Mutating a nanobody against a phage tail assembly protein

The target is a phage tail assembly protein: MEFKTKSGKKVVFKDVSIDEKDMLLDSTEYTYKEDGKTIDSLVMANSTITKWIRTGLDGDTSDEFLKTLSMGDRTDIFLALQEYILVGEEKASK

The starting nanobody, numbered sequentially along its chain, is: QVQLVESGGGLVQPGRSLRLSCAASGYTISNRTMAWYRQAPGKQRELVASILPLGYTLYADSVKGRFTISRDNGKNTVYLQMNSLKPEDTAVYYCNVMMGDYWGQGTQVTVSS

This is the structural model for those sequences.
């Protein structure tokens, strides 16, 4: 799936494997509501963002490519990947 | 067609609160990544807050603890509750659909004595 960041950078999302999805979930830190088991928010660590990007993008994910992305671009990609990988894209256009 | 309509902006004194609304039509916002961006004159547009699938939230450091993003799926509307407003929060605020290129028209928030 093609995705364009709000600054206009174009990337392609790949369909990740079950193992890749499990690795992403296992490595991601969350905060929890007062019940201690309902997720409240994601912890935005730079290494976590990078891991999601490297796993979720098709094509070039080298350090050289990632350095061309601003923090705004990396954040946009990360936020879109949360929906694409965890929920999957519904066919909502119809 | 997809439409996003922002409302709730205005002129307020520092320390006051505003609640922004973004009503969506032609697009169901449940389990979608929705975001508020803002742009002050002469500055780049920046992410303020996002609400992710399953209700997870994320905030820019500059607003964390003061702003709260939420959504009402029954009204197909996203909200931004802005408390303890500062002059630095003065900007046009835009509602956005992350996975699509859909933006609202923006609503002006001005925080001034």
């Amino acid at each position: 799936m093609e995705f364009k960041t709000k600054s206009g950078k174009k990337v392609v999302f790949k369909d990740v494997s079950i193992d890749e999805k499990d690795m992403l979930l296992d490595s991601t830190e969350y905060t929890y509501k007062e019940d201690g088991k309902t997720i409240d928010s994601l912890v935005m660590a730079n290494s976590t963002i990078t891991k999601w990007i490297r796993t979720g993008l098709d094509g070039d994910t080298s350090d050289e490519f990632l350095k061309t992305l601003s923090m705004g671009d990396r954040t946009d990609i990360f936020l879109a990947l949360q929906e694409y990988i965890l929920v999957g894209e519904e066919k909502a256009s119809k | 067609q997809v439409q996003l309509v922002e409302s709730g902006g205005g002129l307020v004194q520092p320390g006051r609160s505003l609640r922004l609304s973004c009503a969506a039509s032609g697009y169901t916002i449940s389990n979608r990544t929705m975001a508020w961006y803002r742009q002050a004159p002469g500055k780049q547009r920046e992410l303020v807050a996002s609400i992710l699938p399953l209700g997870y939230t994320l905030y820019a450091d500059s607003v964390k603890g003061r702003f709260t993003i939420s959504r009402d799926n029954g009204k197909n509307t996203v909200y931004l509750q802005m408390n303890s407003l500062k002059p630095e929060d003065t900007a046009v605020y835009y509602c956005n659909v992350m996975m699509g290129d859909y933006w609202g028209q923006g609503t002006q928030v001005t925080v001034s004595s």

All structures and outcomes here are computed predictions, not experimental findings.

Trial 1 applies N31T+L52Q+L58W to the starting design, our first parent, and the predicted effect is negative. In the parent's CDR2, Leu52 rests against target Leu79 and Gln82, and Leu58 against target Met44. Making one polar and the other bulky may spoil that fit, but the variant cannot be placed reliably on the target, so its contacts are unknown.

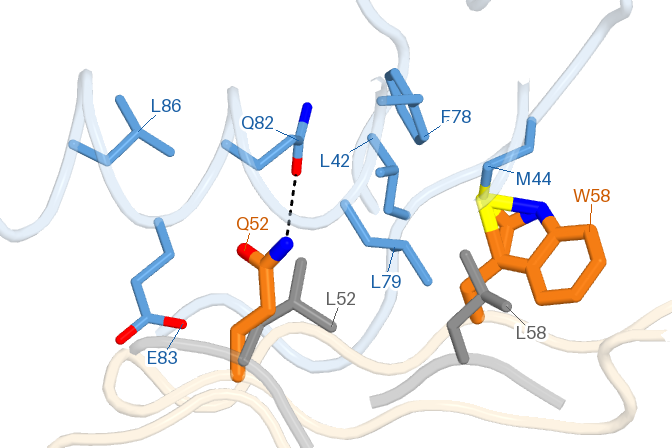
L58W and L52Q near target Met44, Leu79 and Gln82, with old side chains gray, new ones orange and target residues blue. In every panel, a dashed line is a polar contact in that particular model; the description keeps to bonds found in a majority of the models.

Trial 2, Y56W+T57H+D101Q, gives a far better predicted binder and becomes the parent. In CDR2, Trp56 keeps the tyrosine's contacts with target Tyr30, Ile39 and Leu42 and also reaches Leu25 and Leu86. His57 extends the backbone pairing with target Asp40 to Leu42, while position 101 in CDR3 stays at the fringe. The larger ring plausibly fills a hydrophobic pocket more completely, although the three mutations share the credit.

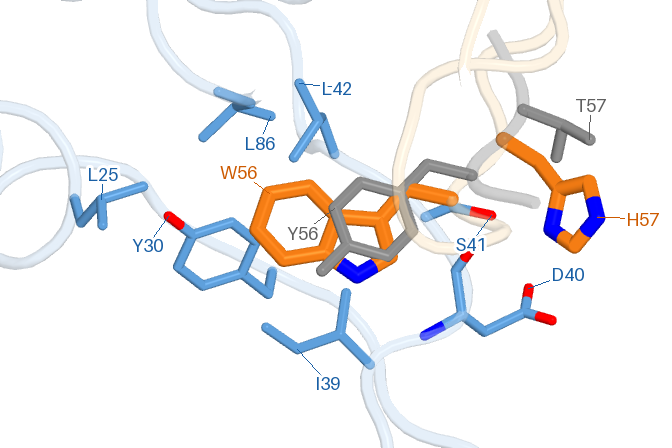
Y56W and T57H with target Leu25, Tyr30, Ile39, Asp40, Leu42 and Leu86.

Trial 3 makes N31V in CDR1, which is predicted to impair binding. Asn31 only grazes target Glu83 and Val87, whereas valine settles against Val87. The contacts do not explain the loss, and a new hydrophobic contact is evidently no guarantee of improvement.

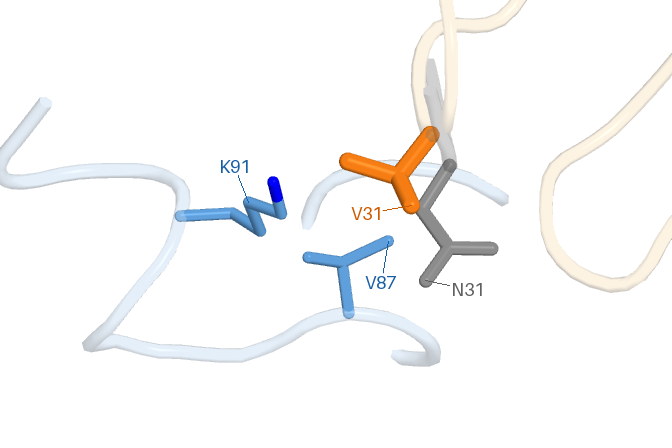
N31V beside target Val87 and Lys91.

In trial 4, R32A+S50T+Y59G, the modelled interface deteriorates sharply. Alanine removes the salt bridge from CDR1 Arg32 to target Glu83, and a new hydrogen bond from binder Tyr27 to that glutamate apparently fails to compensate. In CDR2, Thr50 still meets target Leu79, Gly59 gives up a faint contact, and Trp56 loses target Leu25 and Leu86. The missing charge pair is a likely cause, though it is not tested alone.

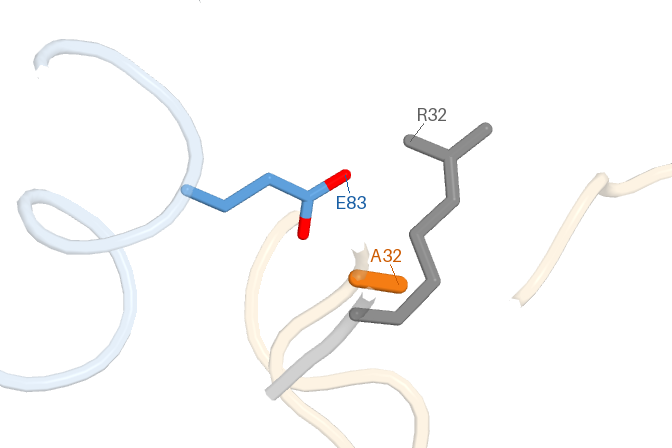
R32A beside target Glu83.

Trial 5 introduces L58Y+N96D+Q101E, with a strongly negative predicted effect. In CDR3, Asp96 and Glu101 form salt bridges to target Lys6 and Lys4, respectively. Tyr58 reaches beyond target Met44 to Thr75 and Leu79, but binder Thr33 and Ser50 lose Leu79, and Trp56 loses target Leu25. Perhaps the tyrosine displaces its neighbours, while the salt bridges repay little of the cost of taking charges out of water.

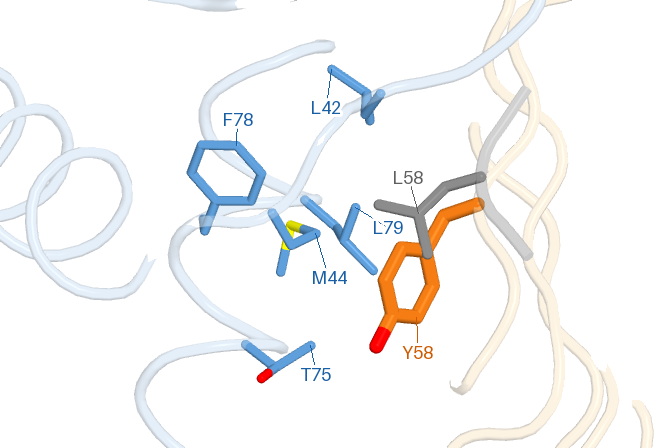
L58Y among target Met44, Thr75 and Leu79.

Trial 6, L52M+L58P, yields a much poorer predicted binder. The parent's two CDR2 leucines cover target Leu42, Met44 and Gln82, and no dependable complex emerges for the variant. Proline restricts the backbone and lacks an amide hydrogen, so it may distort the strand pairing at neighbouring binder His57.

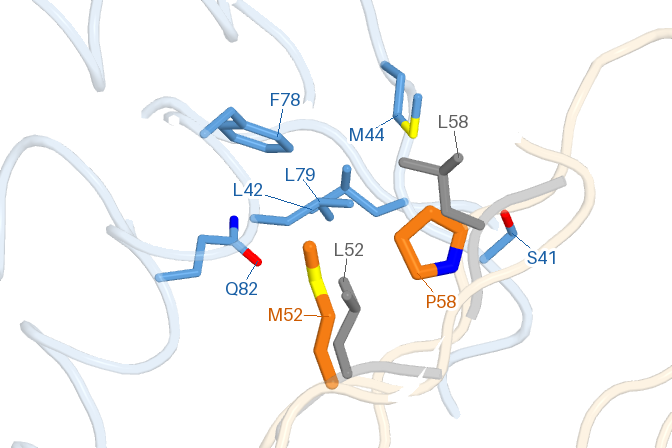
L52M and L58P near target Leu42, Met44 and Gln82.

Trial 7 combines Y27D+N31S+W56Y and is predicted to impair binding greatly. In CDR1, Asp27 loses a light touch on target Glu83, while Ser31 lies against target Val87. Returning to tyrosine at 56 gives up target Leu25 and Leu86, which fits the idea that this pocket prefers the larger ring, although the CDR1 mutations may also contribute.

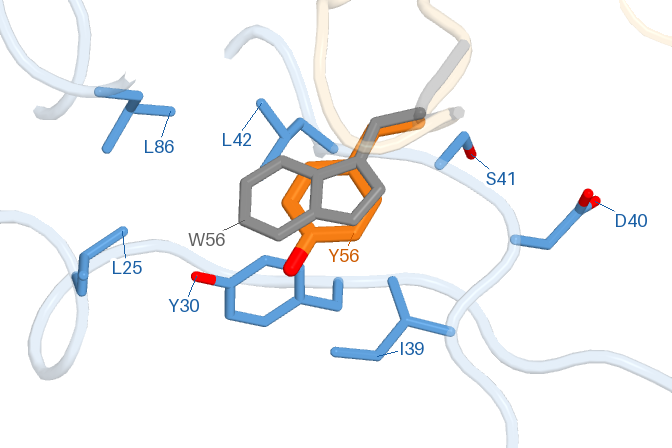
W56Y with target Leu25, Tyr30, Ile39, Leu42 and Leu86.

With T33V+L58Y+M98G in trial 8, the modelled interface deteriorates severely. In the parent, Thr33 hydrogen-bonds to target Leu79 and Glu83, Leu58 meets target Met44, and CDR3 Met98 lies across target Asp76, Leu79 and Ala80. Glycine removes that methionine's surface and may loosen the loop. The variant's binding geometry is uncertain, however, and no single mutation can be blamed.

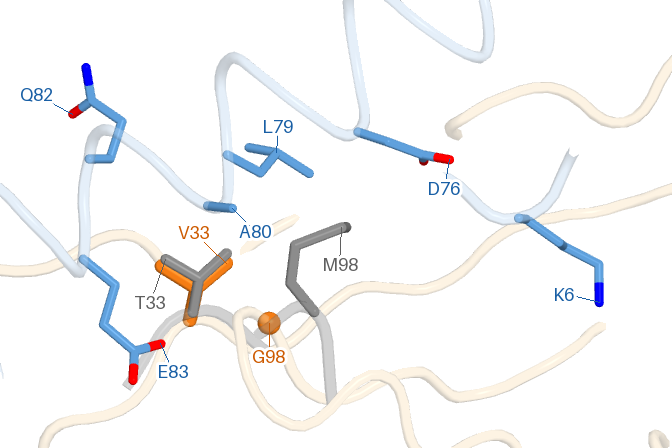
T33V and M98G near target Asp76, Leu79, Ala80 and Glu83.

Trial 9 makes L52V+W56R+L58I, all in CDR2, and the predicted effect is negative. Arg56 hydrogen-bonds to target Tyr30 and keeps Leu42, but abandons Leu25, Ile39 and Leu86. The shorter Val52 loses target Leu42, which Ile58 picks up. A flexible, charged side chain is probably a poor substitute for a broad ring in this pocket.

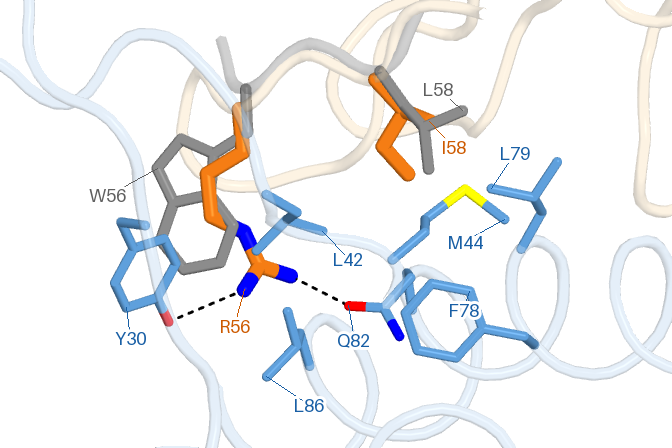
W56R and L58I with target Tyr30, Leu42 and Met44.

Trial 10 tests T33V alone. The modelled interface improves, and this variant becomes the parent. Valine has nearly the shape of threonine, with a methyl replacing the hydroxyl. It gives up a hydrogen bond to the backbone of target Leu79 but still leans on that residue, and it adds side-chain contact with target Glu83 while keeping its backbone bond there. Binder Gln101 also closes on target Lys6. Nonpolar contact seems worth more here than the hydroxyl, and the loss in trial 8 now points to L58Y, M98G or the combination.

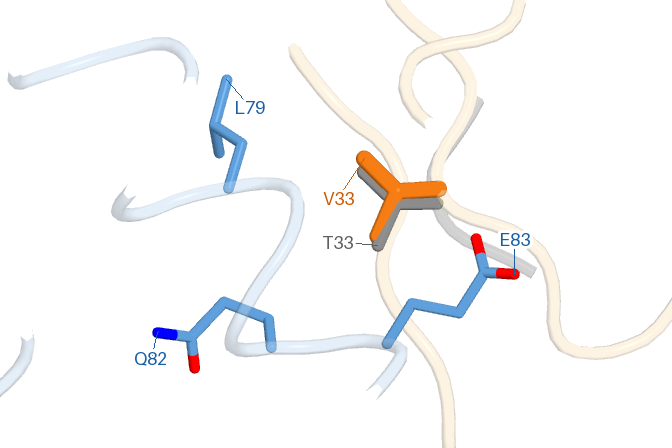
T33V against target Leu79, Gln82 and Glu83.

Trial 11, N31S+L58I, has a positive predicted effect, and both mutations are carried forward. Ser31 replaces asparagine's marginal contacts with a hydrogen bond to target Glu90, and Ile58 touches target Leu42 as well as Met44. Elsewhere, Val33 gains target Gln82, while framework Arg45 replaces Tyr37 against target Lys6, bringing like charges together. Either mutation could supply the gain. Both appeared in earlier losing combinations, so a group's outcome need not apply to each member.

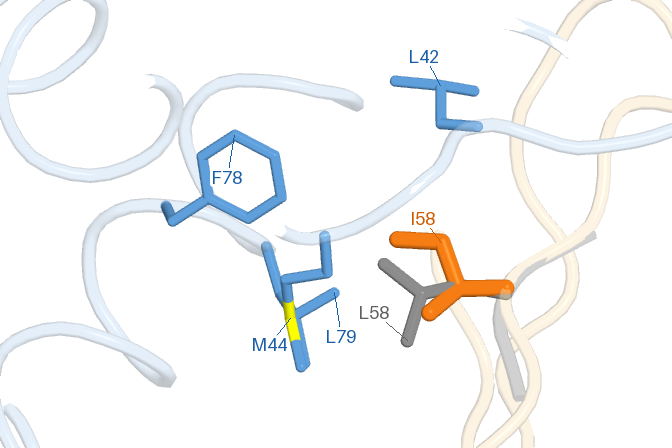
L58I among target Leu42, Met44, Phe78 and Leu79.

Trial 12 applies W56Y+H57T+Q101D, and the result is a far poorer predicted binder. This reverses trial 2 in the current parent. Tyr56 retains only target Ile39, whereas Thr57 preserves the backbone pairing. Gln101 had come to hydrogen-bond with target Asp76 and the backbone of Lys4, and aspartate, whose side chain cannot donate such bonds, loses both. The contacts therefore implicate positions 56 and 101 more than 57.

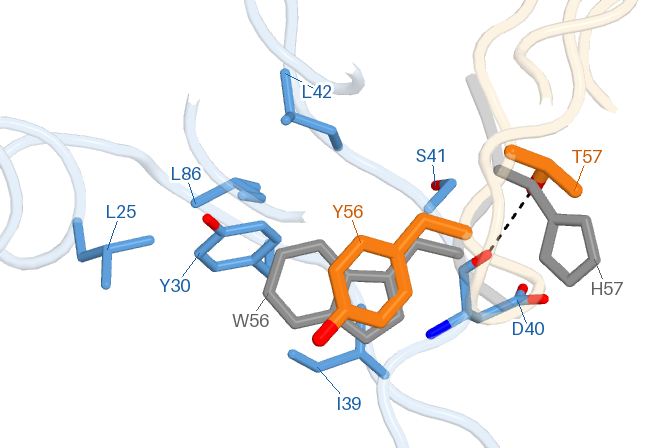
W56Y and H57T with target Tyr30, Ile39, Asp40 and Leu42.

In trial 13, P53V+L54N in CDR2 is predicted to impair binding. Pro53 sits against target Glu83 and Leu86, while valine shifts to Val87. Asn54 loses the leucine's hold on target Glu89 and Glu90, including a backbone hydrogen bond. Binder Ser31, Val33 and Trp56 also lose contacts, suggesting that this turn helps position its neighbours along the target helix.

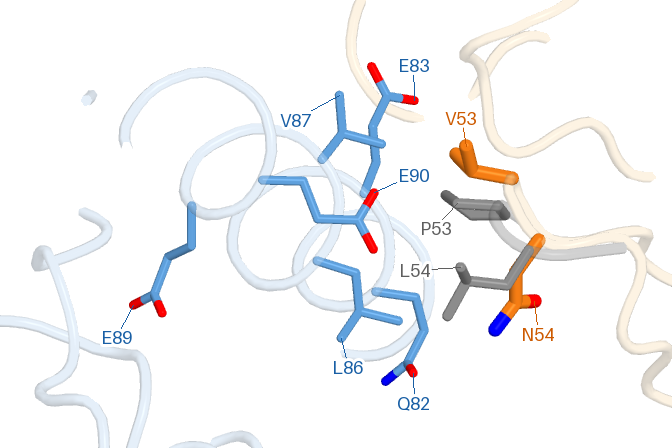
P53V and L54N along target Glu83, Leu86, Val87, Glu89 and Glu90.

Trial 14 makes the single CDR2 mutation S50D, and the predicted effect is strongly negative. Ser50 only brushes target Leu79, yet with aspartate the nanobody finds no convincing placement. A plausible reason is the cost of burying a charge beside a hydrophobic residue. A position with little contact can still be restrictive.

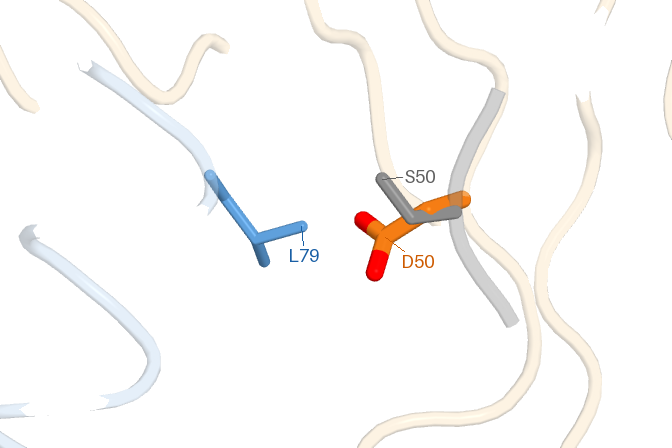
S50D beside target Leu79.

Trial 15, V33Y+L54I+M98A, produces a much poorer predicted binder. The parent's Val33, Leu54 and Met98 all lie along the target's helical stretch from Asp76 to Glu90. Tyrosine may be too large at 33 and alanine too small at 98, but there is no trustworthy model of this complex to check either idea.

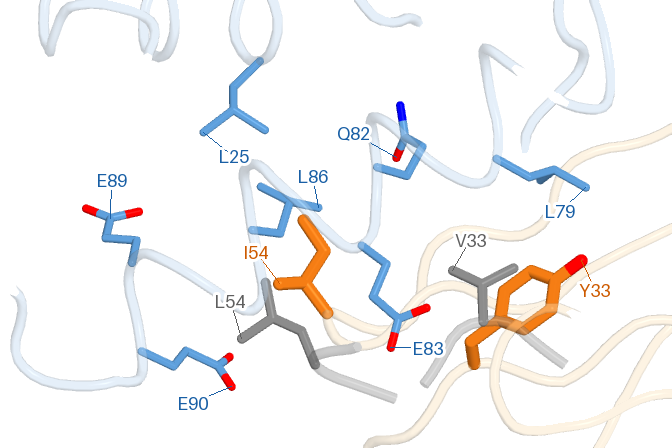
L54I and V33Y near target Leu79, Glu83, Glu89 and Glu90.

In trial 16, L52N in CDR2, the modelled interface deteriorates. Asparagine gains a hydrogen bond to target Gln82 but loses Leu42, and binder Ser31 lets go of target Glu90. As with valine in trial 9, losing hydrophobic reach to Leu42 may be the cost.

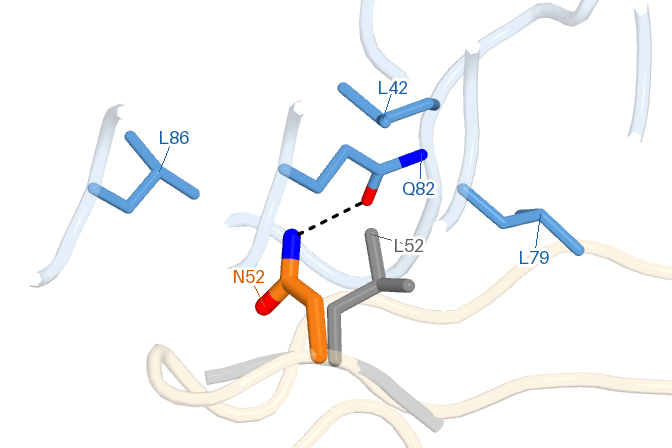
L52N with target Leu42 and Gln82.

The best design overall comes from trial 11. It carries N31S+T33V+Y56W+T57H+L58I+D101Q, has a confidently modelled interface, and is a far better predicted binder than the start: QVQLVESGGGLVQPGRSLRLSCAASGYTISSRVMAWYRQAPGKQRELVASILPLGWHIYADSVKGRFTISRDNGKNTVYLQMNSLKPEDTAVYYCNVMMGQYWGQGTQVTVSS

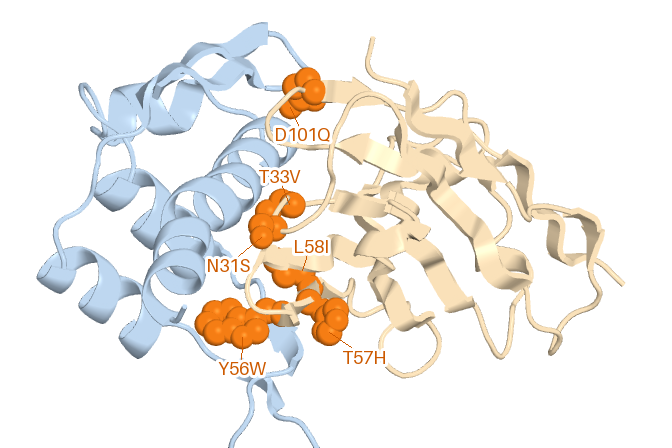
The whole final complex, with the target pale blue, the binder pale orange and side chains that differ from the start as orange spheres.

The predictions favor a binder whose CDR2 covers the target's hydrophobic surface. That means tryptophan at 56 for the pocket of Leu25, Tyr30, Ile39, Leu42 and Leu86, backbone pairing at 57, and medium aliphatic side chains at 52 and 58 around target Leu42. Along the target helix they favor valine at 33, the only gain shown by a single mutation, together with Arg32 facing target Glu83 and the retained Pro53, Leu54, Met98 and Met99, the last of which is never varied. At the edges, the binder's neutral polar Ser31 and Gln101 supply hydrogen bonds.

The predictions disfavor aspartate at 50, asparagine at 52 and valine at 31. On the weaker evidence of combined mutations, they also disfavor replacing Trp56 or Arg32, shrinking Met98, and placing an aromatic residue or proline at 58. On this target, new salt bridges or hydrogen bonds do not appear to make up for lost hydrophobic fit.